# A nanobody against a ParB/Sulfiredoxin domain protein

The starting design is a 122-residue nanobody that sits across a mostly helical face of a ParB/Sulfiredoxin domain-containing protein from Erysipelotrichaceae. The target sequence may be just one domain of that protein.

Target: MINKKVHISKIHFTYVESEALIDSIAKRGVAIAVQVNMHDDYYECVDGNKRLTACKILSLQDKKFEMVPVMIMNDYSKAGSAFWGNTQNKH

Starting nanobody: QVQLVESGGGVVQAGGSLRLSCAASGSSVKDYPIAWYRQAPGNVRRLVAAIPLDDGDPNYEDSVRGRFTISRDNAENTVSLQMNSLKPEDTAIYYCNVISISSRTKRFSQSWGQGTQVTVSS

This is the structural model for those sequences.
Amino acid sequence: MINKKVHISKIHFTYVESEALIDSIAKRGVAIAVQVNMHDDYYECVDGNKRLTACKILSLQDKKFEMVPVMIMNDYSKAGSAFWGNTQNKH
Amino acid sequence: QVQLVESGGGVVQAGGSLRLSCAASGSSVKDYPIAWYRQAPGNVRRLVAAIPLDDGDPNYEDSVRGRFTISRDNAENTVSLQMNSLKPEDTAIYYCNVISISSRTKRFSQSWGQGTQVTVSS
Repeated sequence: MINKKVHISKIHFTYVESEALIDSIAKRGVAIAVQVNMHDDYYECVDGNKRLTACKILSLQDKKFEMVPVMIMNDYSKAGSAFWGNTQNKH
Repeated sequence: QVQLVESGGGVVQAGGSLRLSCAASGSSVKDYPIAWYRQAPGNVRRLVAAIPLDDGDPNYEDSVRGRFTISRDNAENTVSLQMNSLKPEDTAIYYCNVISISSRTKRFSQSWGQGTQVTVSS
């Protein structure tokens, strides 16, 4: 399990607002990394649409929210991305 | 206390253009991130376009990128949304919005205008 920060422009997600979560992230940051699948040139949100939406809104005032902590759930990229994606799971 | 008044809505044929304006009073538009949201019938209000507090690049929803342009006019204390190549799915009530996070308390807050109707007919 590898956590890293990724610029939100590289993450595809569904817009889902939660005012309570926006307020919480404004106060404490993103406590739980957003789960993503890595593709050749973008990340796909698996879990964390509300957190990503909150980061997008908060980044309008403070650019630090543009960098989102993510956990990469796959890494099957043929472009030679990070090593953790070489774990074989045939499902 | 920021007060926001939207204008420029109306009925337009598909492929047409409209320019929405948001006039602010009680504060300067340069002091806040300003956003346009829209709410289509039966849907939740969603972010369409926003100008960050700094002079960073505007943000756009994917479905409007390349067609809509948000701009700020600090001298007139307004924010505008130029909407080109309009489609029936752009039909919605459009809202101007000010976003604020207190630097001391980190409290998130929003101020909304009353909205302006945009109707795109085929």

Numbering runs sequentially along each chain, with no antibody scheme. The binder's CDR1 and CDR2 gather around target Leu60, Gln61 and Lys63. CDR3 lies against Ile57 and Leu58 and the helical stretch from Glu19 to Lys27, while the framework meets Tyr15 and Glu17 in a target loop.

Every structure and effect on binding described here is computed, not measured. Each mutant is built on the best design so far, the baseline. Edited residues are always the binder's, and the residues they touch are the target's.

## The loops over the helical face

In P52I+T105S, the original Pro52 rests on target Leu60 and Thr105 grazes Lys27. Judged against the baseline, the predicted hold is looser. No reliable pose emerges, so the contacts offer no explanation.

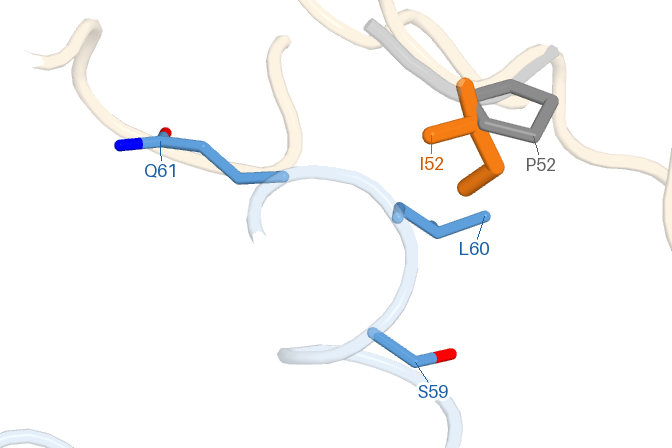
P52I laid onto the earlier pose near Ser59, Leu60 and Gln61, with the old side chain gray, the new one orange and target residues blue. Throughout, dashed lines are the polar contacts of just the one model drawn; the text goes by what most predictions agree on, which may be fewer bonds.

S100Y+F108V changes Ser100, which brushes Gln61, and Phe108, which lies against Glu19, Ile22, Asp23 and Ile57 and hydrogen-bonds to Asp23 through its backbone. The modelled hold loosens, and the binder finds no convincing placement. Valine may cover too little of that patch, though the tyrosine could also contribute.

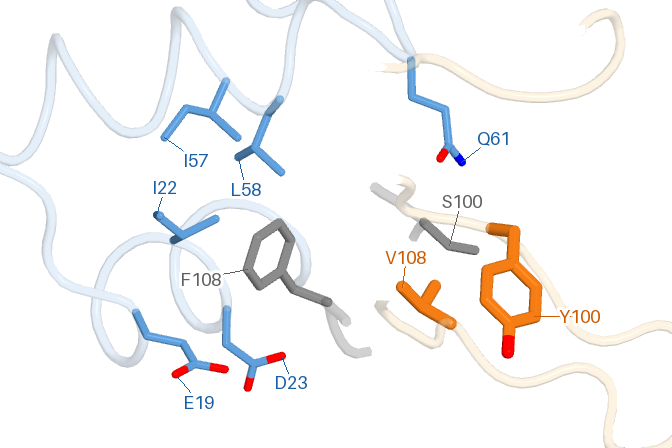
F108V+S100Y on the earlier pose, with Ile22, Asp23, Ile57 and Gln61.

P52E+I99E+I101F replaces Pro52 on Leu60, Ile99 on Ile57, and Ile101, which contacts Leu58 and Gln61. This mutant underperforms the baseline in predicted binding and lacks a dependable pose. Carboxylates against aliphatic side chains would plausibly be costly to desolvate.

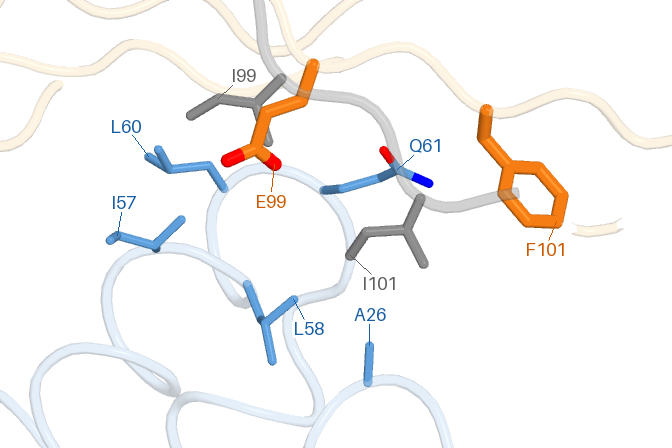
I99E+I101F on the earlier pose, with Ile57, Leu58, Leu60 and Gln61.

I101N+F108L alters Ile101, on Leu58 and Gln61, together with Phe108 on the patch around Ile22. The pair shifts computed binding unfavorably, again without a trustworthy pose. Both edits probably thin CDR3's hydrophobic cover.

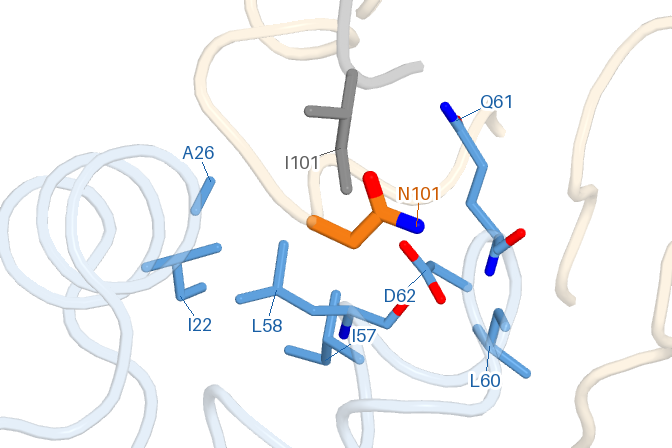
I101N on the earlier pose, with Ala26, Leu58 and Gln61.

S100Q+R107W+F108I changes Phe108 along with Ser100 and Arg107, which only skim Gln61 and Asp23, respectively. Predicted binding deteriorates, and the placement is uncertain. Losing the phenyl ring is a recurring suspect, but these combinations do not isolate it.

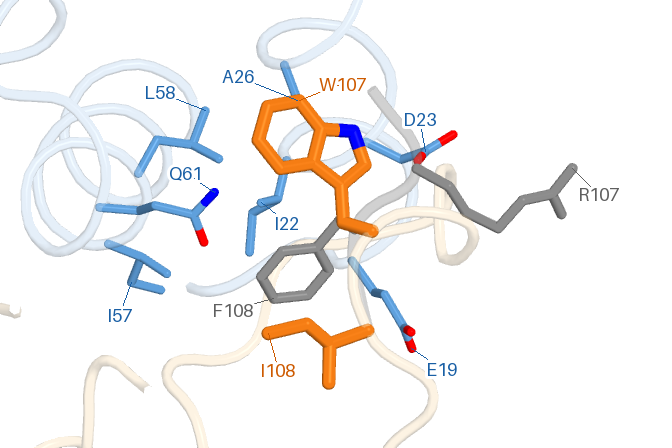
F108I+R107W on the earlier pose, with Glu19, Ile22, Asp23 and Ile57.

## The edges around Glu17 and Lys56, and the core between

Q110R replaces a CDR3 glutamine that has no steady contact with the target. The predicted hold is firmer than the baseline's. Arg110 forms salt bridges with Glu17 and Glu19, and binder Tyr37 gains a hydrogen bond to Tyr15. A long cationic side chain seems well suited to this acidic edge, and Q110R joins the baseline.

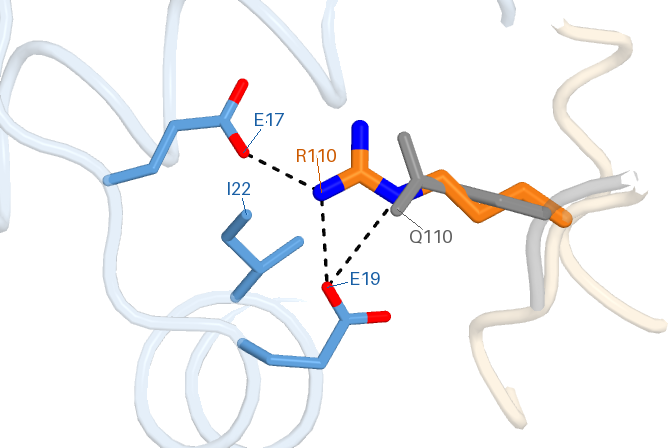
Q110R with Glu17, Glu19 and Ile22.

L53R+N59S+F108W edits Leu53, which rests on Gln61 and shares a backbone hydrogen bond with Leu60; Asn59, which grazes Lys56 and Leu60; and Phe108, now also touching Leu58. The computed hold loosens. Arg53 keeps the backbone bond and adds one to Gln61's backbone, but binder Asp54 loses its salt bridge to Lys63. Trp108 gives up Ile57, Leu58 and the bond to Asp23, suggesting that the larger ring seats poorly.

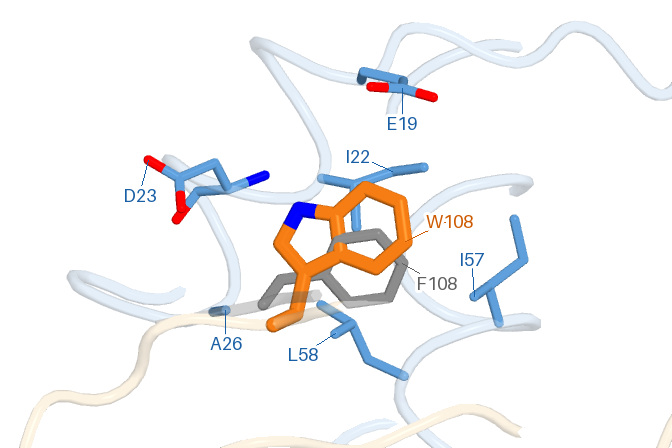
F108W with Glu19, Ile22, Asp23, Ile57 and Leu58.

I99F+F108Y+R110N changes Ile99, now only lightly touching Ile57, Leu60 and Gln61, along with Phe108 on its patch and Arg110 between the glutamates. The mutant is predicted to bind less well than the baseline. Phe99 settles on Ile57 and Leu60, but Tyr108 loses Glu19 and Ile57, and Asn110 merely brushes Glu19. The missing salt bridges probably account for part of the cost.

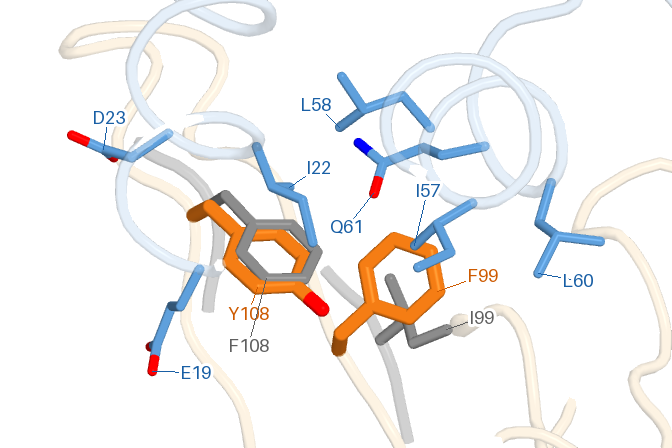
F108Y+I99F with Ile22, Asp23, Ile57, Leu58 and Leu60.

P52I+I99Q+T105S revisits Pro52 on Leu60 and Thr105 beside Lys27, and also replaces the loosely engaged Ile99. The set shifts modelled binding favorably and is carried forward. Gln99 hydrogen-bonds to Ile57's backbone and leans on Leu60, while Ile52 and Ser105 keep their predecessors' contacts. In the framework, Tyr37 lets go of Tyr15 and Glu17, and Leu47 gains a backbone bond to Tyr15. Since the other two edits fared poorly before, Gln99 is the likely contributor, although Arg110 has also arrived since then.

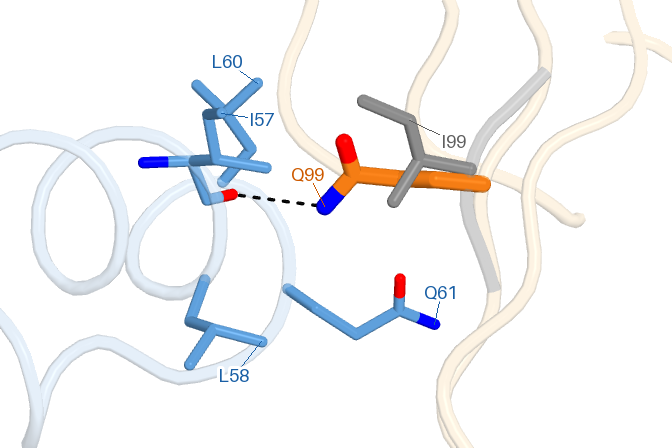
I99Q with Ile57, Leu58, Leu60 and Gln61.

N59S+R110W replaces Asn59, lightly touching Lys56 and Leu60, and Arg110, paired with Glu17 and Glu19. Predicted binding deteriorates sharply, with no reliable pose. Tryptophan cannot supply the charge pairing, which is the likelier cause.

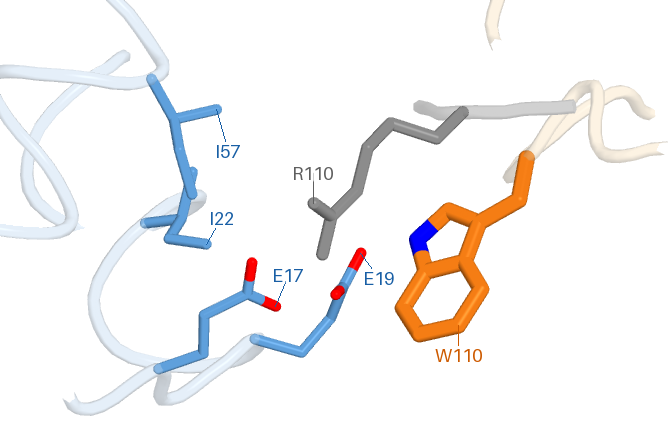
R110W on the earlier pose, with Glu17, Glu19 and Ile22.

## Around Leu60 and Gln61

P33E+F108Y changes CDR1's Pro33, which sits on Leu60 and Gln61, and Phe108, which now covers Ile22, Ile57 and Leu58. The predicted hold is far looser, and no pose is well supported. An earlier mutant with Tyr108 still found a pose, so a charge pressed against Leu60 may be the larger problem.

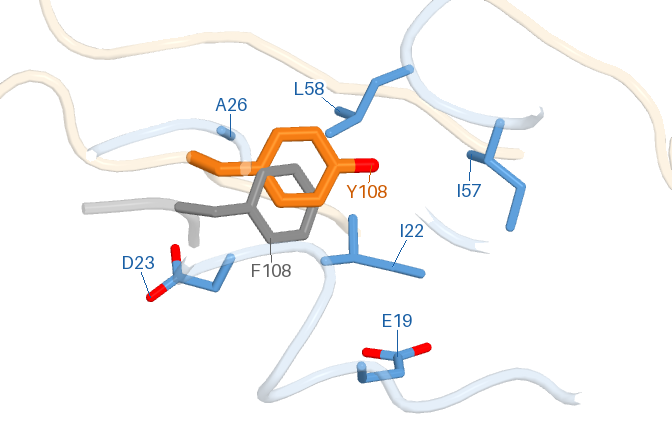
F108Y with Ile22, Asp23, Ile57 and Leu58.

P33A+S105E changes the same proline on Leu60 and Gln61, plus Ser105 at the fringe of Lys27. The modelled hold loosens. Ala33 keeps both contacts, and Glu105 makes no salt bridge. Binder Gln99 and Ser100 gain backbone bonds to Gln61 as Ile101 slips off it. These contacts do not clearly explain the decline.

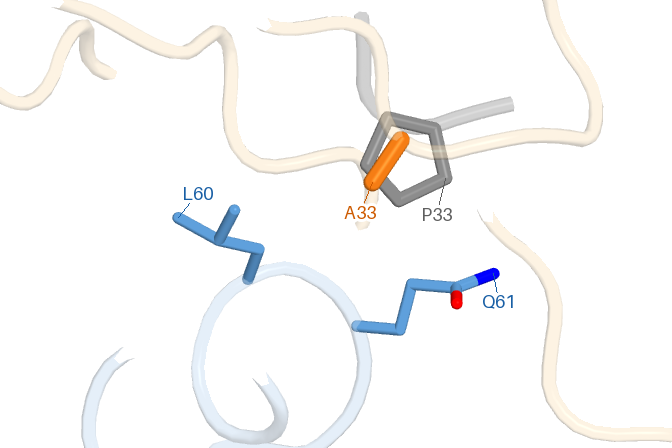
P33A with Leu60 and Gln61.

P33T+I101A+R107E edits Pro33 and Ile101, which share Gln61 and also touch Leu60 and Leu58, respectively, and Arg107, which skims Asp23 and Lys27. This mutant falls far short of the baseline in predicted binding. Thr33 hydrogen-bonds to Gln61 and Leu60's backbone, but Ala101 no longer reaches Leu58 and Glu107 has no steady partner. The new polar bonds apparently cannot offset what is lost.

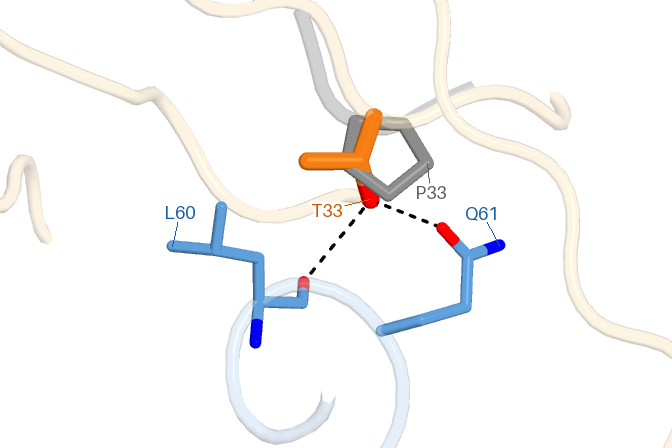
P33T with Leu60 and Gln61.

L53I+N59D+R107N changes residues that now touch only lightly: Leu53 at Leu60 and Gln61, Asn59 at Lys56 and Leu60, and Arg107 at Asp23 and Lys27. Computed binding stays about where it was, and the baseline stands. Ile53 restores the backbone bond with Leu60, Asp59 pairs with Lys56, and Asn107 hydrogen-bonds to Lys27, while binder Leu47 leaves Lys56. Polar contacts to flexible lysines may gain little over contact with water.

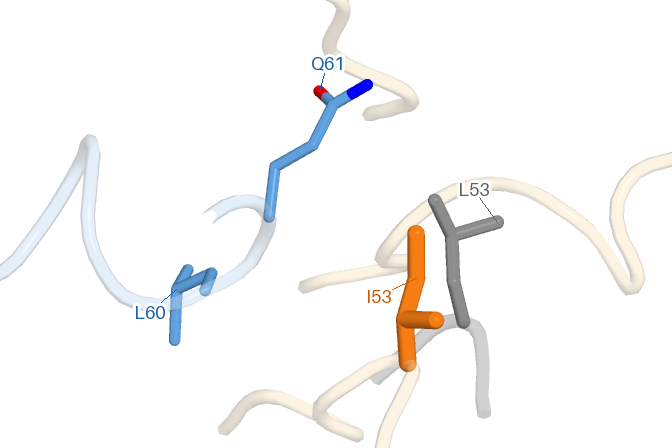
L53I with Leu60 and Gln61.

## CDR3 at Ile57 and Leu58

Q99I+R104V+S105T replaces Gln99, bonded to Ile57's backbone; Arg104, which has no steady partner; and Ser105 beside Lys27. Predicted binding deteriorates greatly, and the pose becomes unreliable. Isoleucine cannot make the side-chain hydrogen bond, which fits a role for Gln99 without proving it.

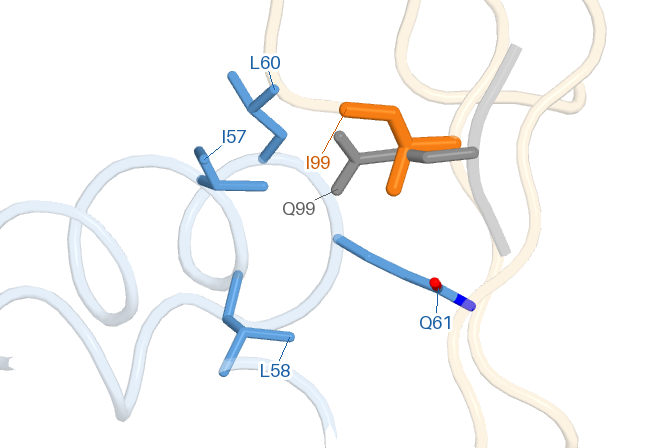
Q99I with Ile57, Leu58, Leu60 and Gln61.

F108S alone removes the ring that covers Ile22, Ile57 and Leu58. The predicted hold is much looser, with no credible pose. Here the loss belongs to position 108. Serine could in principle keep the backbone bond to Asp23, so hydrophobic burial is probably what matters.

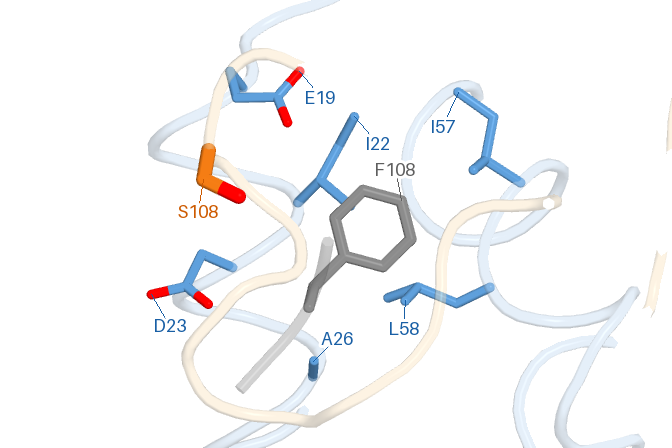
F108S on the earlier pose, with Ile22, Asp23, Ile57 and Leu58.

I52N+Q99F+R104V changes Ile52 on Leu60, Gln99 at Ile57 and Leu60, and the unengaged Arg104. The computed hold loosens. Asn52 only brushes Leu60 and Lys63, and Phe99 lies against Ile57, Leu60 and Gln61 without the hydrogen bond. Binder Asp55 gains a salt bridge to Lys63, yet the weaker packing at 52 and the missing bond at 99 seem to count for more.

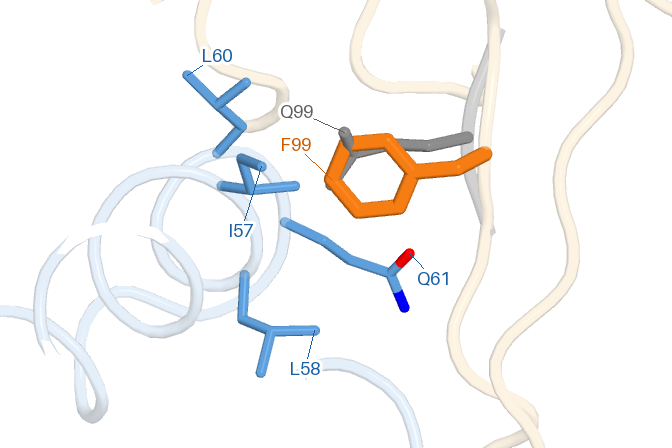
Q99F with Ile57, Leu60 and Gln61.

## CDR2 at Lys56 and Lys63

N59W+R104V replaces Asn59, which grazes Lys56 and Leu60, and the partnerless Arg104. This mutant outperforms the baseline in predicted binding, and both edits are kept. Trp59 takes over from binder Leu47 in packing on Lys56, and Ile101 gains a backbone bond to Gln61. Val104 still has no steady contact, so the likelier cause is the indole lying along the lysine's aliphatic stem.

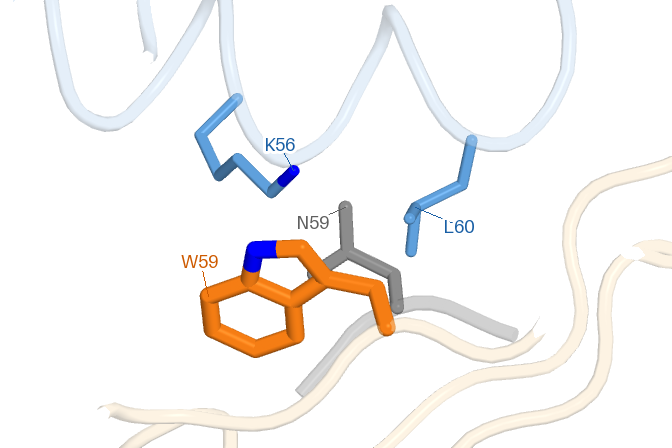
N59W with Lys56 and Leu60.

A50G+D57E+P58L changes Ala50, which rests on Leu60, and binder Asp57 and Pro58, neither in steady contact. The set shifts modelled binding favorably and is kept. Glu57 forms a salt bridge with Lys63, presumably helped by its extra methylene, despite lying near Glu66. Gly50 only skims Leu60, and the binder's new Leu58 has no steady partner. Binder Ile52 and Asp54 gain contacts with Lys63, while Gln99 packs less closely and Ile101 loses its bond to Gln61. Closer engagement of Lys63 may explain the gain, but no edit is isolated.

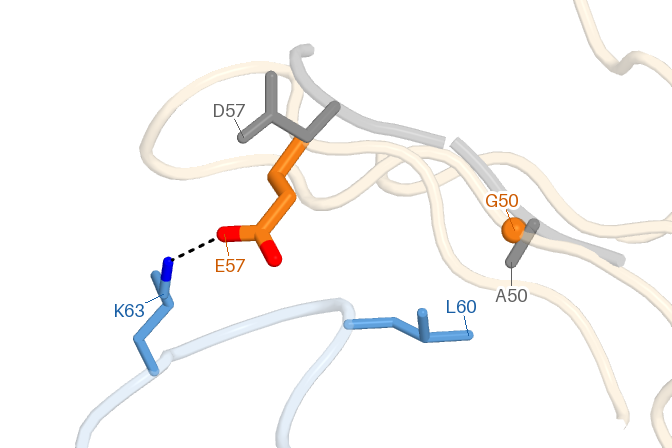
A50G+D57E with Leu60 and Lys63.

## What this target wants

The best design overall carries A50G+P52I+D57E+P58L+N59W+I99Q+R104V+T105S+Q110R. It is predicted to bind far better than the start, with a confidently modelled interface.

Final nanobody: QVQLVESGGGVVQAGGSLRLSCAASGSSVKDYPIAWYRQAPGNVRRLVAGIILDDGELWYEDSVRGRFTISRDNAENTVSLQMNSLKPEDTAIYYCNVQSISSVSKRFSRSWGQGTQVTVSS

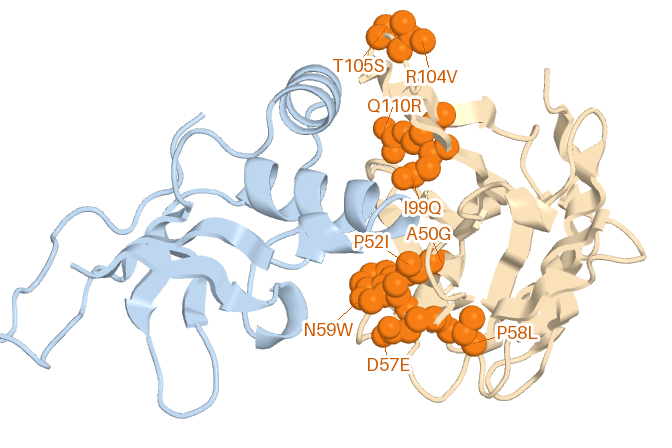
The final complex, with the target pale blue, the binder pale orange and side chains that differ from the start as orange spheres.

The predictions favor a hydrophobic core, with phenylalanine at binder position 108 over target Ile22, Ile57 and Leu58, isoleucine at 101 against Leu58 and Gln61, and nonpolar Pro33 and Ile52 on Leu60. Within that core they favor glutamine at 99, which can hydrogen-bond to Ile57's backbone. At the edges they favor arginine at 110 for Glu17 and Glu19, tryptophan at 59 along Lys56, and acidic residues at 55 and 57 for Lys63.

They disfavor replacing Phe108, shrinking Ile101, putting charge against Leu60 and giving up Arg110, and extra polar contacts do not guarantee a gain. Only Q110R and F108S are tested alone, so the other preferences are inferences from combined edits.